Scientist: What is the target here?

Colleague: An IrrE N-terminal-like domain-containing protein, possibly shown as just one domain of it. The family takes its name from IrrE, a protein known for its role in radiation resistance in Deinococcus. Structures and binding effects alike are computed here, not measured.

Scientist: These are the two sequences, the second being a 66-residue minibinder.
Target: MILLSHYEELLTKNEHIKIKDTHSLPNGYSGFYKDGVILIDKNLSERRKAEVLYEELAHHKLTYGNILDQSKDINRKFENYARRYGYEAALPLRIIMEAHNYGVSNLYELAEYVQLSEKYIAEILKHYKNKYGIGTNYGEYLITFDPLRVFKYKEI
Starting binder: MKRSIEADRFRRSGDETITVRLGGTPVSMIRNAGDDDDDLSLAEVIRRLSRIVDEVLAEFDAEENQ

This is the structural model for those sequences.
């Protein structure tokens, strides 16, 4: 039984960052980042809030931690880095391996295991496919990304 | 008074990420791709959201000075 949603756990882990969910965002806006403050649309599902928060946390980290290195940043490069950083934070390869070992066998079960939407996981897997191609090694495992599969190398 | 804001937009299925630079500082937002804010310009959206941010910052400053 899960006591906290993924979003609530993420808030707890980031309690030193100024994060507020609110009904006051203009219609159609899910998240906003400015000046070290993250705003989240309170009307979103808990899973969607977590997804938006991962992206805004990536914006915060890239802006707040290395502002001097970004003096010549192109907005496109900034958003691409933030998006990729947030994807890998939301679904690290370690968690993919752990879900497999727990017995997760399909996308629905993975979404339930990690408390993220299937659509968002599909975006993350597309990112990993672009980064690693067919697959990548993780310890004793091979993880592939189209389709997502986890194989343990046999001992020789 | 009218403000023109140049923004870069990154469309994905289901949402759009918008990045704007205000005085060299990036500001970013996530918008649902299927929704319209028919009566609000991007500049007006940013102004309203910035006001909320300023209120949040003021709340944190007041708590620190207790």
Where on the target does it sit?

Colleague: Across a mixed surface. The target offers a loop and strand from Ser24 to Leu39, one helix carrying Arg48, Glu55, Glu56 and His59, and another carrying Arg76, Phe78, Glu79 and Arg83. Charges of both signs lie beside greasy patches such as Phe32 and Val37. The binder covers this with three strands and a long helix. Its strand 3 pairs with the target's edge around Ser30 to Tyr33.

Scientist: The first candidate carries Asp8→Glu on strand 1 and Phe60→Leu on the helix. What would you expect the pair to do to the strength of binding, if anything?

Colleague: Probably weaken it, so the starting design remains the running best. The binder's Asp8 hydrogen-bonds to the target's Asn75; Glu8 loses that and only grazes Arg76. Leu60 still rests on Lys18, as Phe60 does. The longer acid may fit less well, but the edits aren't separated.

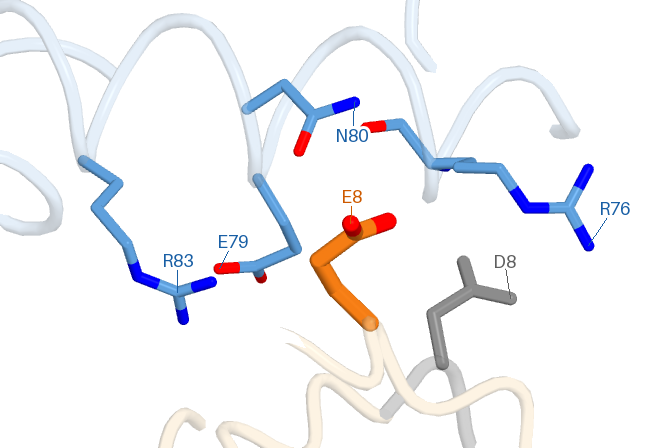
Asp8→Glu in close-up, old side chain gray and new one orange, with the target's Arg76, Glu79, Asn80 and Arg83 in blue and the old binder laid onto the new pose. Here and below, any dashes link polar atoms that lie close in one sampled model; the text follows the consensus of the predictions, so the two can differ.

Scientist: Next, Asp8→Tyr, Val20→Asn and Pro26→Met together. Does this candidate bind the target more tightly than the running best?

Colleague: No; binding is predicted to be weaker, and the starting design stays. The model gives no reliable placement for any of the three new side chains, so the contacts can't explain the loss. Before the edits, Asp8 bonds to Asn75, Val20 touches it lightly, and Pro26 lies against Thr63 and Phe78.

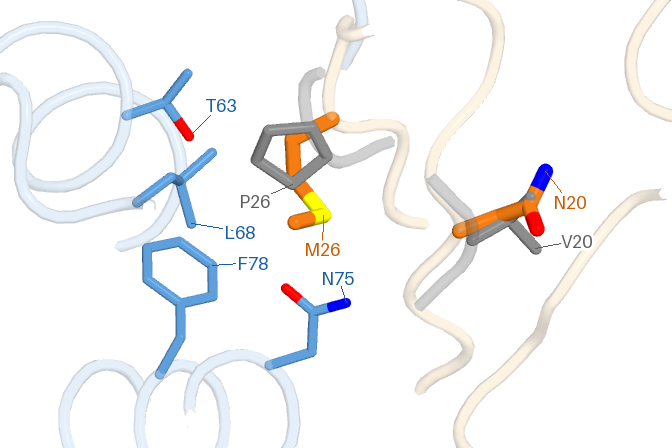
Close-up of Pro26→Met and Val20→Asn, with the target's Thr63, Leu68, Asn75 and Phe78.

Scientist: What happens to affinity for the target when Thr19→Ser, Ser50→Asp and Val56→Leu are introduced?

Colleague: Predicted affinity falls, and the running best is unchanged. On strand 2, Thr19 hydrogen-bonds to the target's Glu79 and packs against it and Asn75; Ser19 keeps only a faint touch on Glu79. On the helix, Asp50 gains a salt bridge with Lys34, while Leu56 keeps Lys20 but loses Val37. The smaller Ser19 probably reaches less, though the three edits can't be told apart. The new salt bridge doesn't rescue the set.

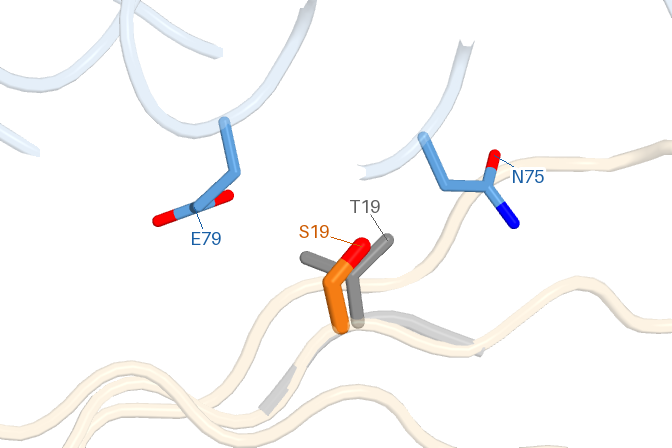
Close-up of Thr19→Ser, with the target's Asn75 and Glu79.

Scientist: Up, down or flat: binding after Thr19→Asn alone?

Colleague: Up, by prediction, so this candidate becomes the running best. Asn19 keeps the hydrogen bond to Glu79 but gives up the packing on Glu79 and Asn75. Elsewhere, the binder's Arg12 gains a salt bridge with the target's Glu55. A polar side chain plausibly suits the charged Glu79, but Thr19 already made that bond, so the contacts explain the gain only in part.

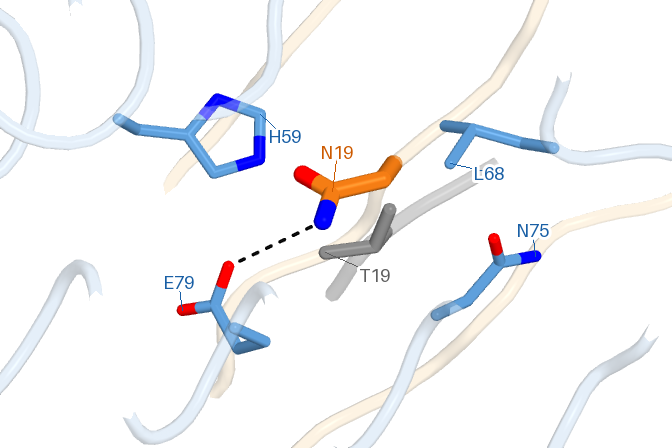
Close-up of Thr19→Asn, with the target's His59, Leu68, Asn75 and Glu79.

Scientist: Keeping Asn19, take Ser28→Pro in the middle of strand 3. Would it bind the target less well than the running best?

Colleague: Yes, less well, on the predictions; the Asn19 design stays. Ser28 hydrogen-bonds to the target's Glu56 and His59. Pro28 loses both bonds, though it still lies against His59, adds Tyr33, and keeps the strand pairing there. The likely reason is that proline's side chain has no polar group to offer. Asn19 also loses its bond to Glu79 in this model.

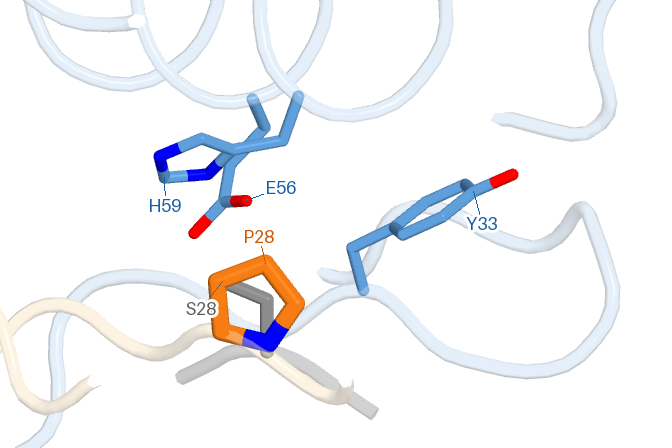
Close-up of Ser28→Pro, with the target's Tyr33, Glu56 and His59.

Scientist: And a candidate with Arg21→Met, Ser28→His and Asp35→Val? What would you expect that to do to the strength of binding?

Colleague: Probably strengthen it, and all three edits are carried forward. His28 keeps the bonds to Glu56 and His59 and the backbone pairing with Tyr33, while packing more broadly, over Glu55 and Glu56 as well as His59. The other two positions lose contact: Met21 leaves Ile67 and Leu68 and only brushes Gln70, and Val35 no longer holds Gly28. The larger, still polar histidine may well help, but nothing here isolates it.

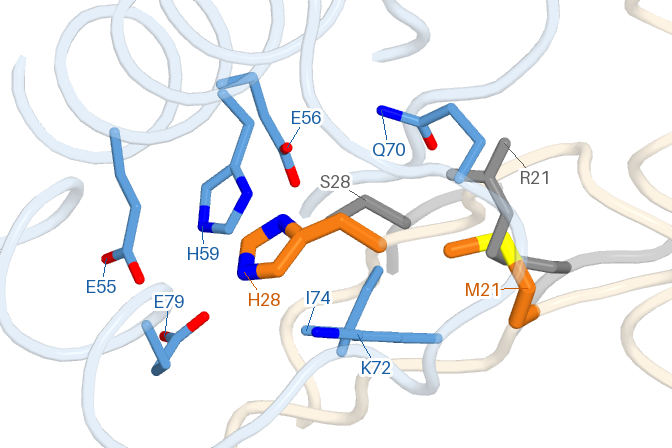
Close-up of Ser28→His and Arg21→Met, with the target's Glu55, Glu56, His59, Gln70, Lys72, Ile74 and Glu79.

Scientist: Now Glu63→Asp, near the end of the binder's helix. Does that variant bind more tightly than the running best?

Colleague: No, binding is predicted to be essentially unchanged, so the edit isn't kept. Neither Glu63 nor Asp63 has a steady contact with the target. The edit also preserves the negative charge, so little change is unsurprising.

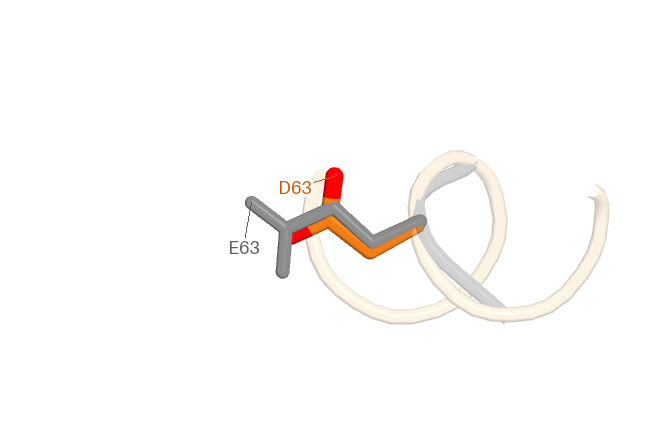
Close-up of Glu63→Asp, where no target residue is close enough to be drawn.

Scientist: What happens to affinity when Met29→Trp on strand 3 and Leu57→Val on the helix go in together?

Colleague: It falls a long way in the predictions, and the running best stands. Trp29 still sits against the target's Tyr29 and Phe32, as Met29 does. Val57 only skims Lys18 and Val37, where Leu57 packs properly. His28 and Ile30 also lose their packing on Glu56. Valine's shorter side chain probably covers less, but the bulky tryptophan may be at fault too; the pair can't be split.

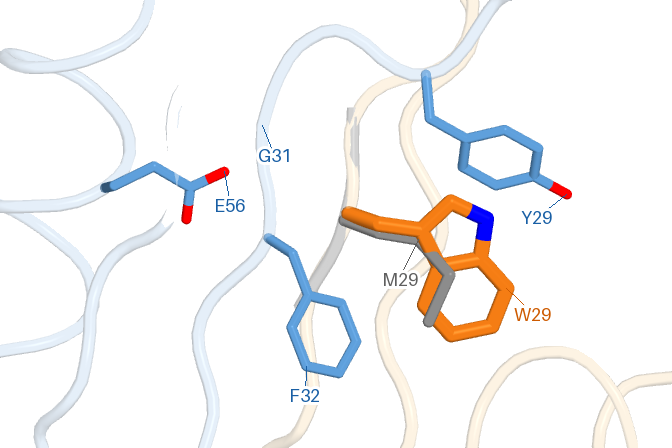
Close-up of Met29→Trp, with the target's Tyr29, Gly31, Phe32 and Glu56.

Scientist: Up, down or flat: binding after Asp8→Ile and Phe10→Glu, both on strand 1?

Colleague: Down, and by a large margin, in the predictions. Neither edit is kept. Phe10 packs on the target's Arg76 and Glu79, while Asp8 by now only brushes Asn75. Neither new side chain is placed reliably, so their contacts can't be read. Replacing a greasy ring with a charged group probably costs the packing at position 10, but Ile8 may contribute to the loss.

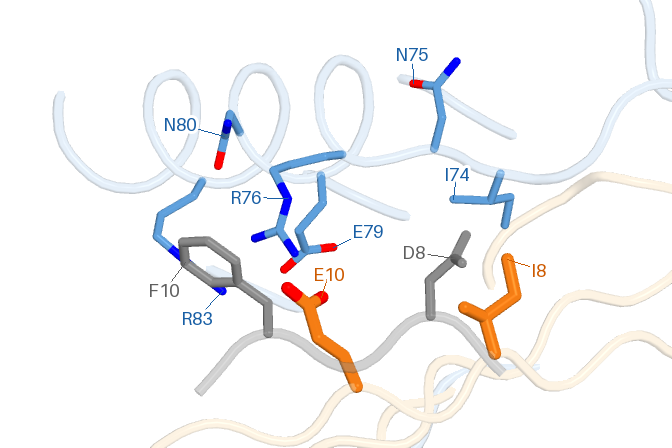
Close-up of Phe10→Glu and Asp8→Ile, with the target's Ile74, Asn75, Arg76, Glu79, Asn80 and Arg83 and the variant laid onto the earlier design's pose.

Scientist: Would the Thr25→Val variant, changed at the start of strand 3, bind less well than the running best?

Colleague: No, about as well, according to the predictions, and Thr25 stays. Thr25 rests on the target's Lys34; Val25 touches Lys34 and Asp35 only lightly. The binder's Val35 picks up contact with Asn27. The two side chains are close in size, which may be why so little changes.

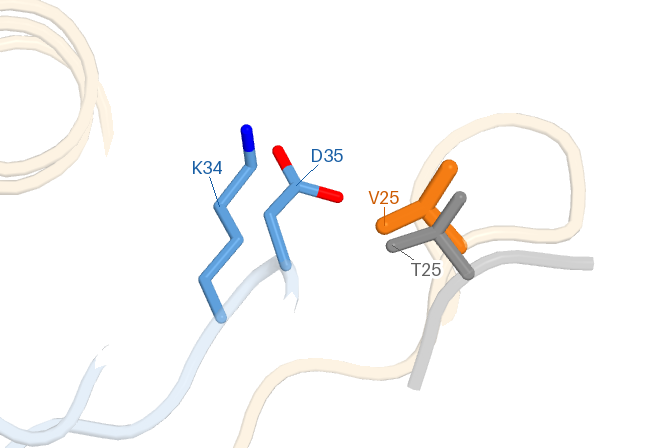
Close-up of Thr25→Val, with the target's Lys34 and Asp35.

Scientist: Ile30→Tyr is also on strand 3. What would you expect it to do to the strength of binding, if anything?

Colleague: Probably nothing, so Ile30 remains. Both residues keep the backbone pairing with the target's Ser30 and Gly31 and pack on Val52 and Glu55. Tyr30 gives up Ser30 and Glu56 but gains Gly31. Arg12 loses its salt bridge with Glu55, yet no net cost is predicted. Tyrosine's large ring plausibly makes up for the isoleucine it replaces.

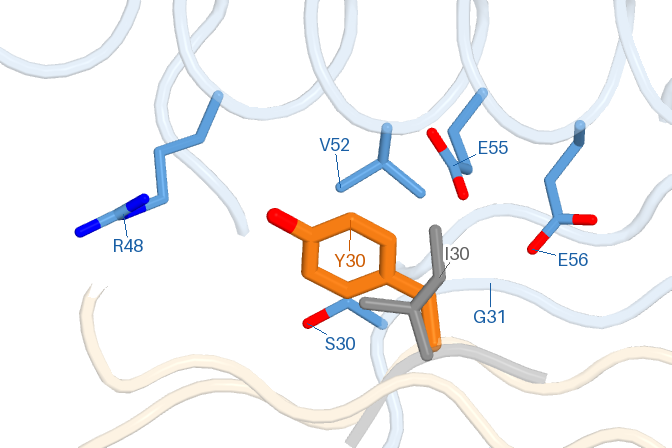
Close-up of Ile30→Tyr, with the target's Ser30, Gly31, Arg48, Val52, Glu55 and Glu56.

Scientist: Consider Pro26→Tyr on strand 3 with Leu57→Arg on the helix. Does that candidate bind more tightly than the running best?

Colleague: Yes, it is predicted to bind more tightly, and both edits are carried forward. Pro26 touches only Thr63 in the running best. Tyr26 packs on Tyr33, His59, Thr63, Ile74 and Phe78, and hydrogen-bonds to His59. Arg57 keeps Leu57's packing on Lys18 and Val37, and adds a salt bridge with Asp35 and a hydrogen bond to that residue's backbone. A broad aromatic ring and a positive charge facing an acid both make sense here, but the gain belongs to the pair.

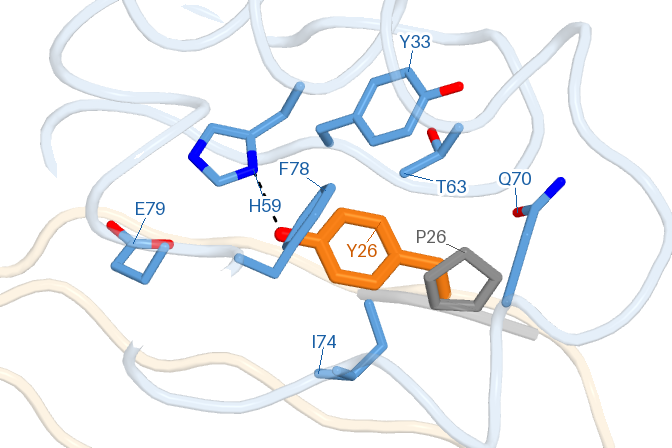
Close-up of Pro26→Tyr, with the target's Tyr33, His59, Thr63, Gln70, Ile74, Phe78 and Glu79.

Scientist: Back to position 19: what happens to affinity when Asn19→Ile is introduced?

Colleague: Predicted affinity falls, and Asn19 stays. Asn19 hydrogen-bonds to the target's Glu79 and packs on Ile74. Ile19 packs on Asn75 and Glu79 instead, without the bond. A purely greasy side chain can't satisfy the charged glutamate, which probably explains the loss.

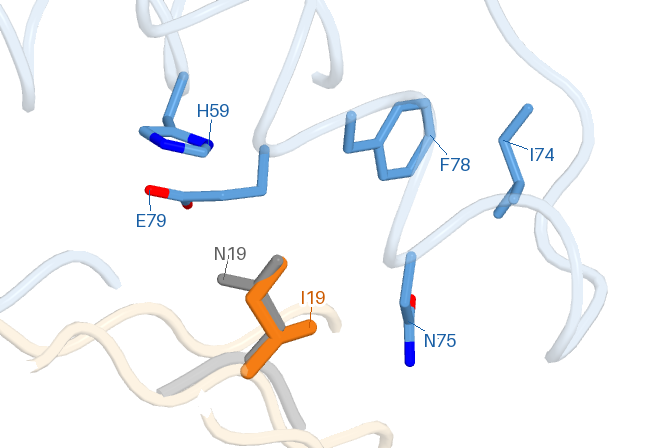
Close-up of Asn19→Ile, with the target's His59, Ile74, Asn75, Phe78 and Glu79.

Scientist: Up, down or flat: binding after Asp8→Ser alone?

Colleague: Up, by prediction, and Ser8 joins the running best. The contacts don't explain it well. Asp8 only grazes Ile74 and Asn75, and Ser8 only grazes Ile74. Elsewhere, Thr17 gains packing on Glu79, while the binder's Asp61 loses a salt bridge with Lys18.

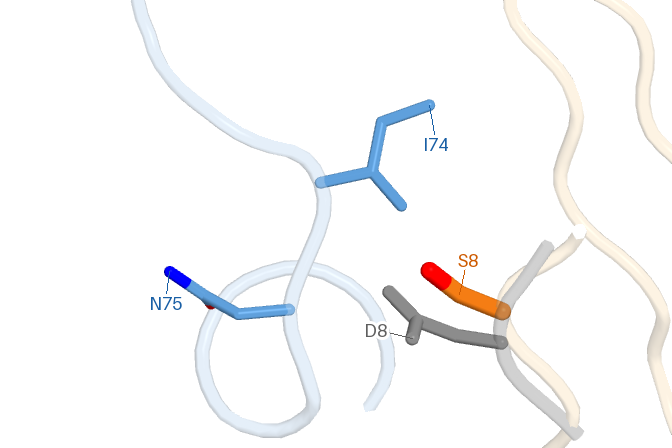
Close-up of Asp8→Ser, with the target's Ile74 and Asn75.

Scientist: Would a candidate with Ser13→Gly, Ser41→Thr and Phe60→Leu bind less well than the running best?

Colleague: No, about as well, the predictions say, and none of the three is kept. Ser13's backbone hydrogen bond to the target's Lys119 disappears with Gly13. Position 41 has no steady contact before or after. Leu60 still packs on Lys18, as Phe60 does, perhaps because both are greasy. Asp61 regains its salt bridge with Lys18, while Thr17 and Ile30 lose some packing.

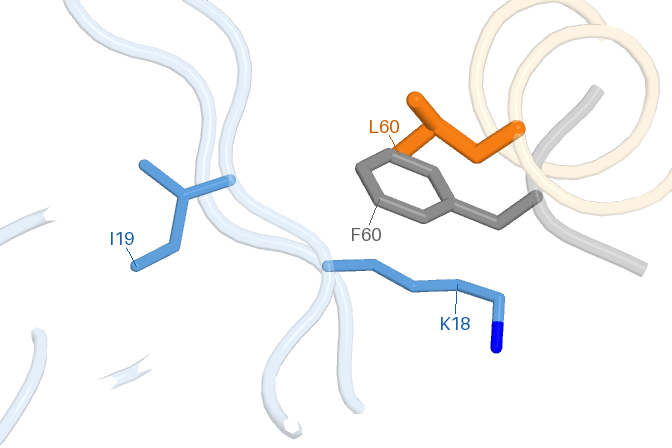
Close-up of Phe60→Leu, with the target's Lys18 and Ile19.

Scientist: What would you expect Arg12→Ala, Asp15→Asn and Arg31→Ser together to do to the strength of binding?

Colleague: Probably weaken it, so all three original residues stay. Arg12 has a salt bridge with the target's Glu55, despite sitting near the like-charged Arg83; Ala12 only grazes Arg83. Asp15's salt bridge with Arg48 becomes a plain hydrogen bond from Asn15. Ser31 still packs on Tyr29. Losing two charge pairs is a likely cause, though the edits aren't separated, and the Ile30→Tyr candidate lost the Arg12 bridge without a predicted cost.

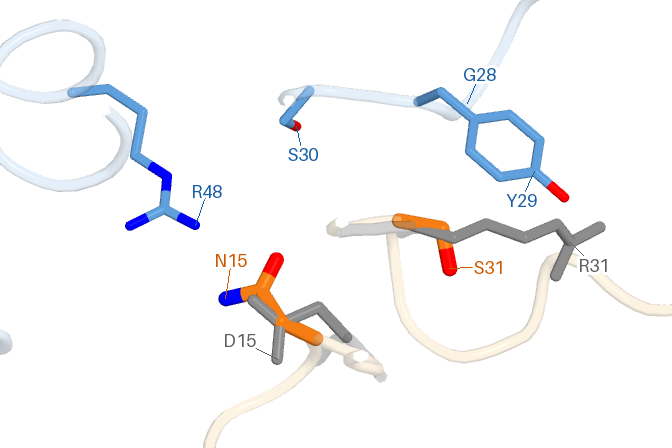
Close-up of Arg31→Ser and Asp15→Asn, with the target's Gly28, Tyr29, Ser30 and Arg48.

Scientist: Val35→Leu, in the loop after strand 3: does it bind more tightly than the running best?

Colleague: No, binding is predicted to be essentially unchanged, and Val35 remains. Val35 lies against the target's Asn27 and Gly28; Leu35 keeps Gly28 and exchanges Asn27 for Tyr29. One greasy side chain replaces another, so a flat result is reasonable.

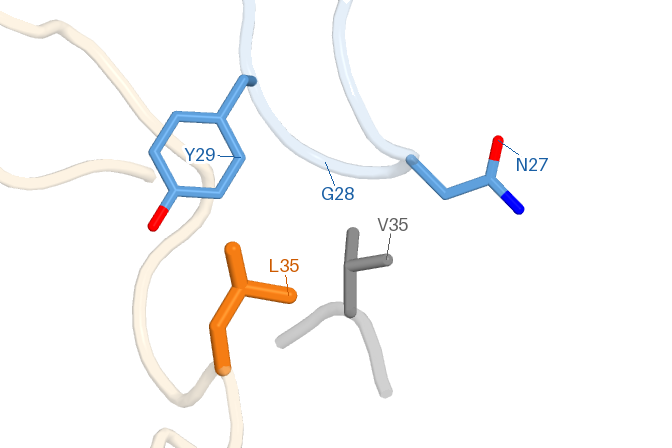
Close-up of Val35→Leu, with the target's Asn27, Gly28 and Tyr29 and the old binder laid onto the new pose.

Scientist: What happens to affinity when Leu49→Met is introduced on the helix?

Colleague: Predicted affinity holds steady, and Leu49 is retained. Leu49 packs on the target's Leu25, Pro26 and Phe32. Met49 keeps all three and adds Tyr29, while Thr17 and Val35 lose a little packing elsewhere. The two side chains are similar in size and greasiness, which probably accounts for it.

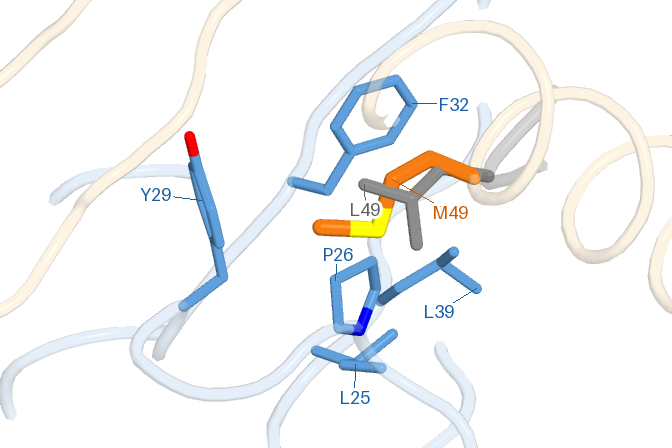
Close-up of Leu49→Met, with the target's Leu25, Pro26, Tyr29, Phe32 and Leu39.

Scientist: Up, down or flat: binding after His28→Val and Ile30→Lys?

Colleague: Down, with a large predicted drop, so neither is kept. His28 hydrogen-bonds to the target's Glu56, His59 and Glu79; Val28 has none of those bonds and loses the packing on both Glu55 and Glu56. Lys30 gains a salt bridge with Glu55, but sits near the like-charged Arg48 and packs only on Val52. Valine's lack of polar groups is a plausible cause, but Lys30 can't be cleared.

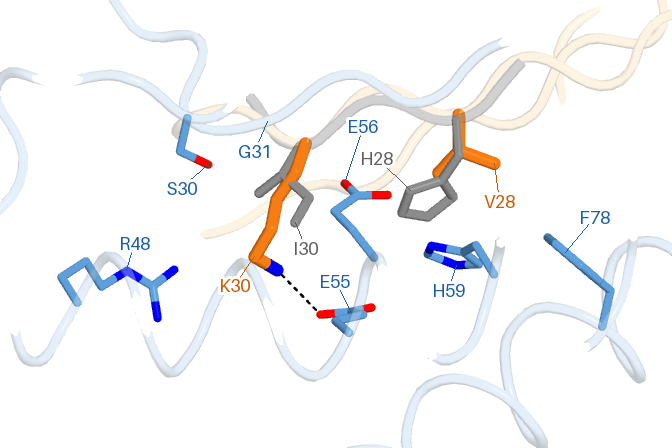
Close-up of Ile30→Lys and His28→Val, with the target's Ser30, Gly31, Arg48, Glu55, Glu56, His59 and Phe78.

Scientist: So which design comes out best overall?

Colleague: The one that took on Ser8, with seven changes from the start: Asp8→Ser, Thr19→Asn, Arg21→Met, Pro26→Tyr, Ser28→His, Asp35→Val and Leu57→Arg. It is predicted to bind far better than the starting design.
Best design: MKRSIEASRFRRSGDETINVMLGGTYVHMIRNAGVDDDDLSLAEVIRRLSRIVDEVRAEFDAEENQ

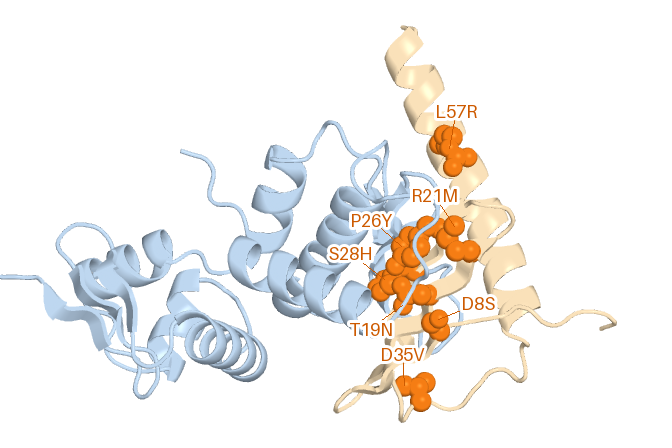
The whole final complex, target pale blue and binder pale orange, with the side chains that differ from the start shown as orange spheres.

Scientist: What does this target want from a binder?

Colleague: The predictions favor a polar side chain at position 19 that can hydrogen-bond to Glu79. Asparagine does better than threonine there, isoleucine does worse, and serine appears only in a weaker set. Position 28 favors a side chain that bonds to Glu56 and His59. Histidine is in the best design, proline is worse on its own, and valine appears in a much weaker pair.

Tyrosine at 26, spread over His59 and Phe78, and arginine at 57, facing Asp35, are favored as a pair; their separate shares are unknown. At position 8, serine beats aspartate, for no clear reason.

Scientist: And what should be left alone or avoided?

Colleague: Keep Phe10's greasy ring and the charges of Arg12 and Asp15, though the evidence for each comes from combined edits. Position 30 accepts isoleucine or tyrosine; lysine there is suspect. Met29 is best left as it is, since tryptophan appears only in a much weaker pair. There is more freedom between threonine and valine at 25, valine and leucine at 35, leucine and methionine at 49, and glutamate and aspartate at 63. Above all, avoid giving up polar contacts to Glu56, His59 and Glu79 for purely greasy side chains. A new salt bridge alone is no guarantee: Asp50 and Lys30 each gained one in candidates predicted to be weaker.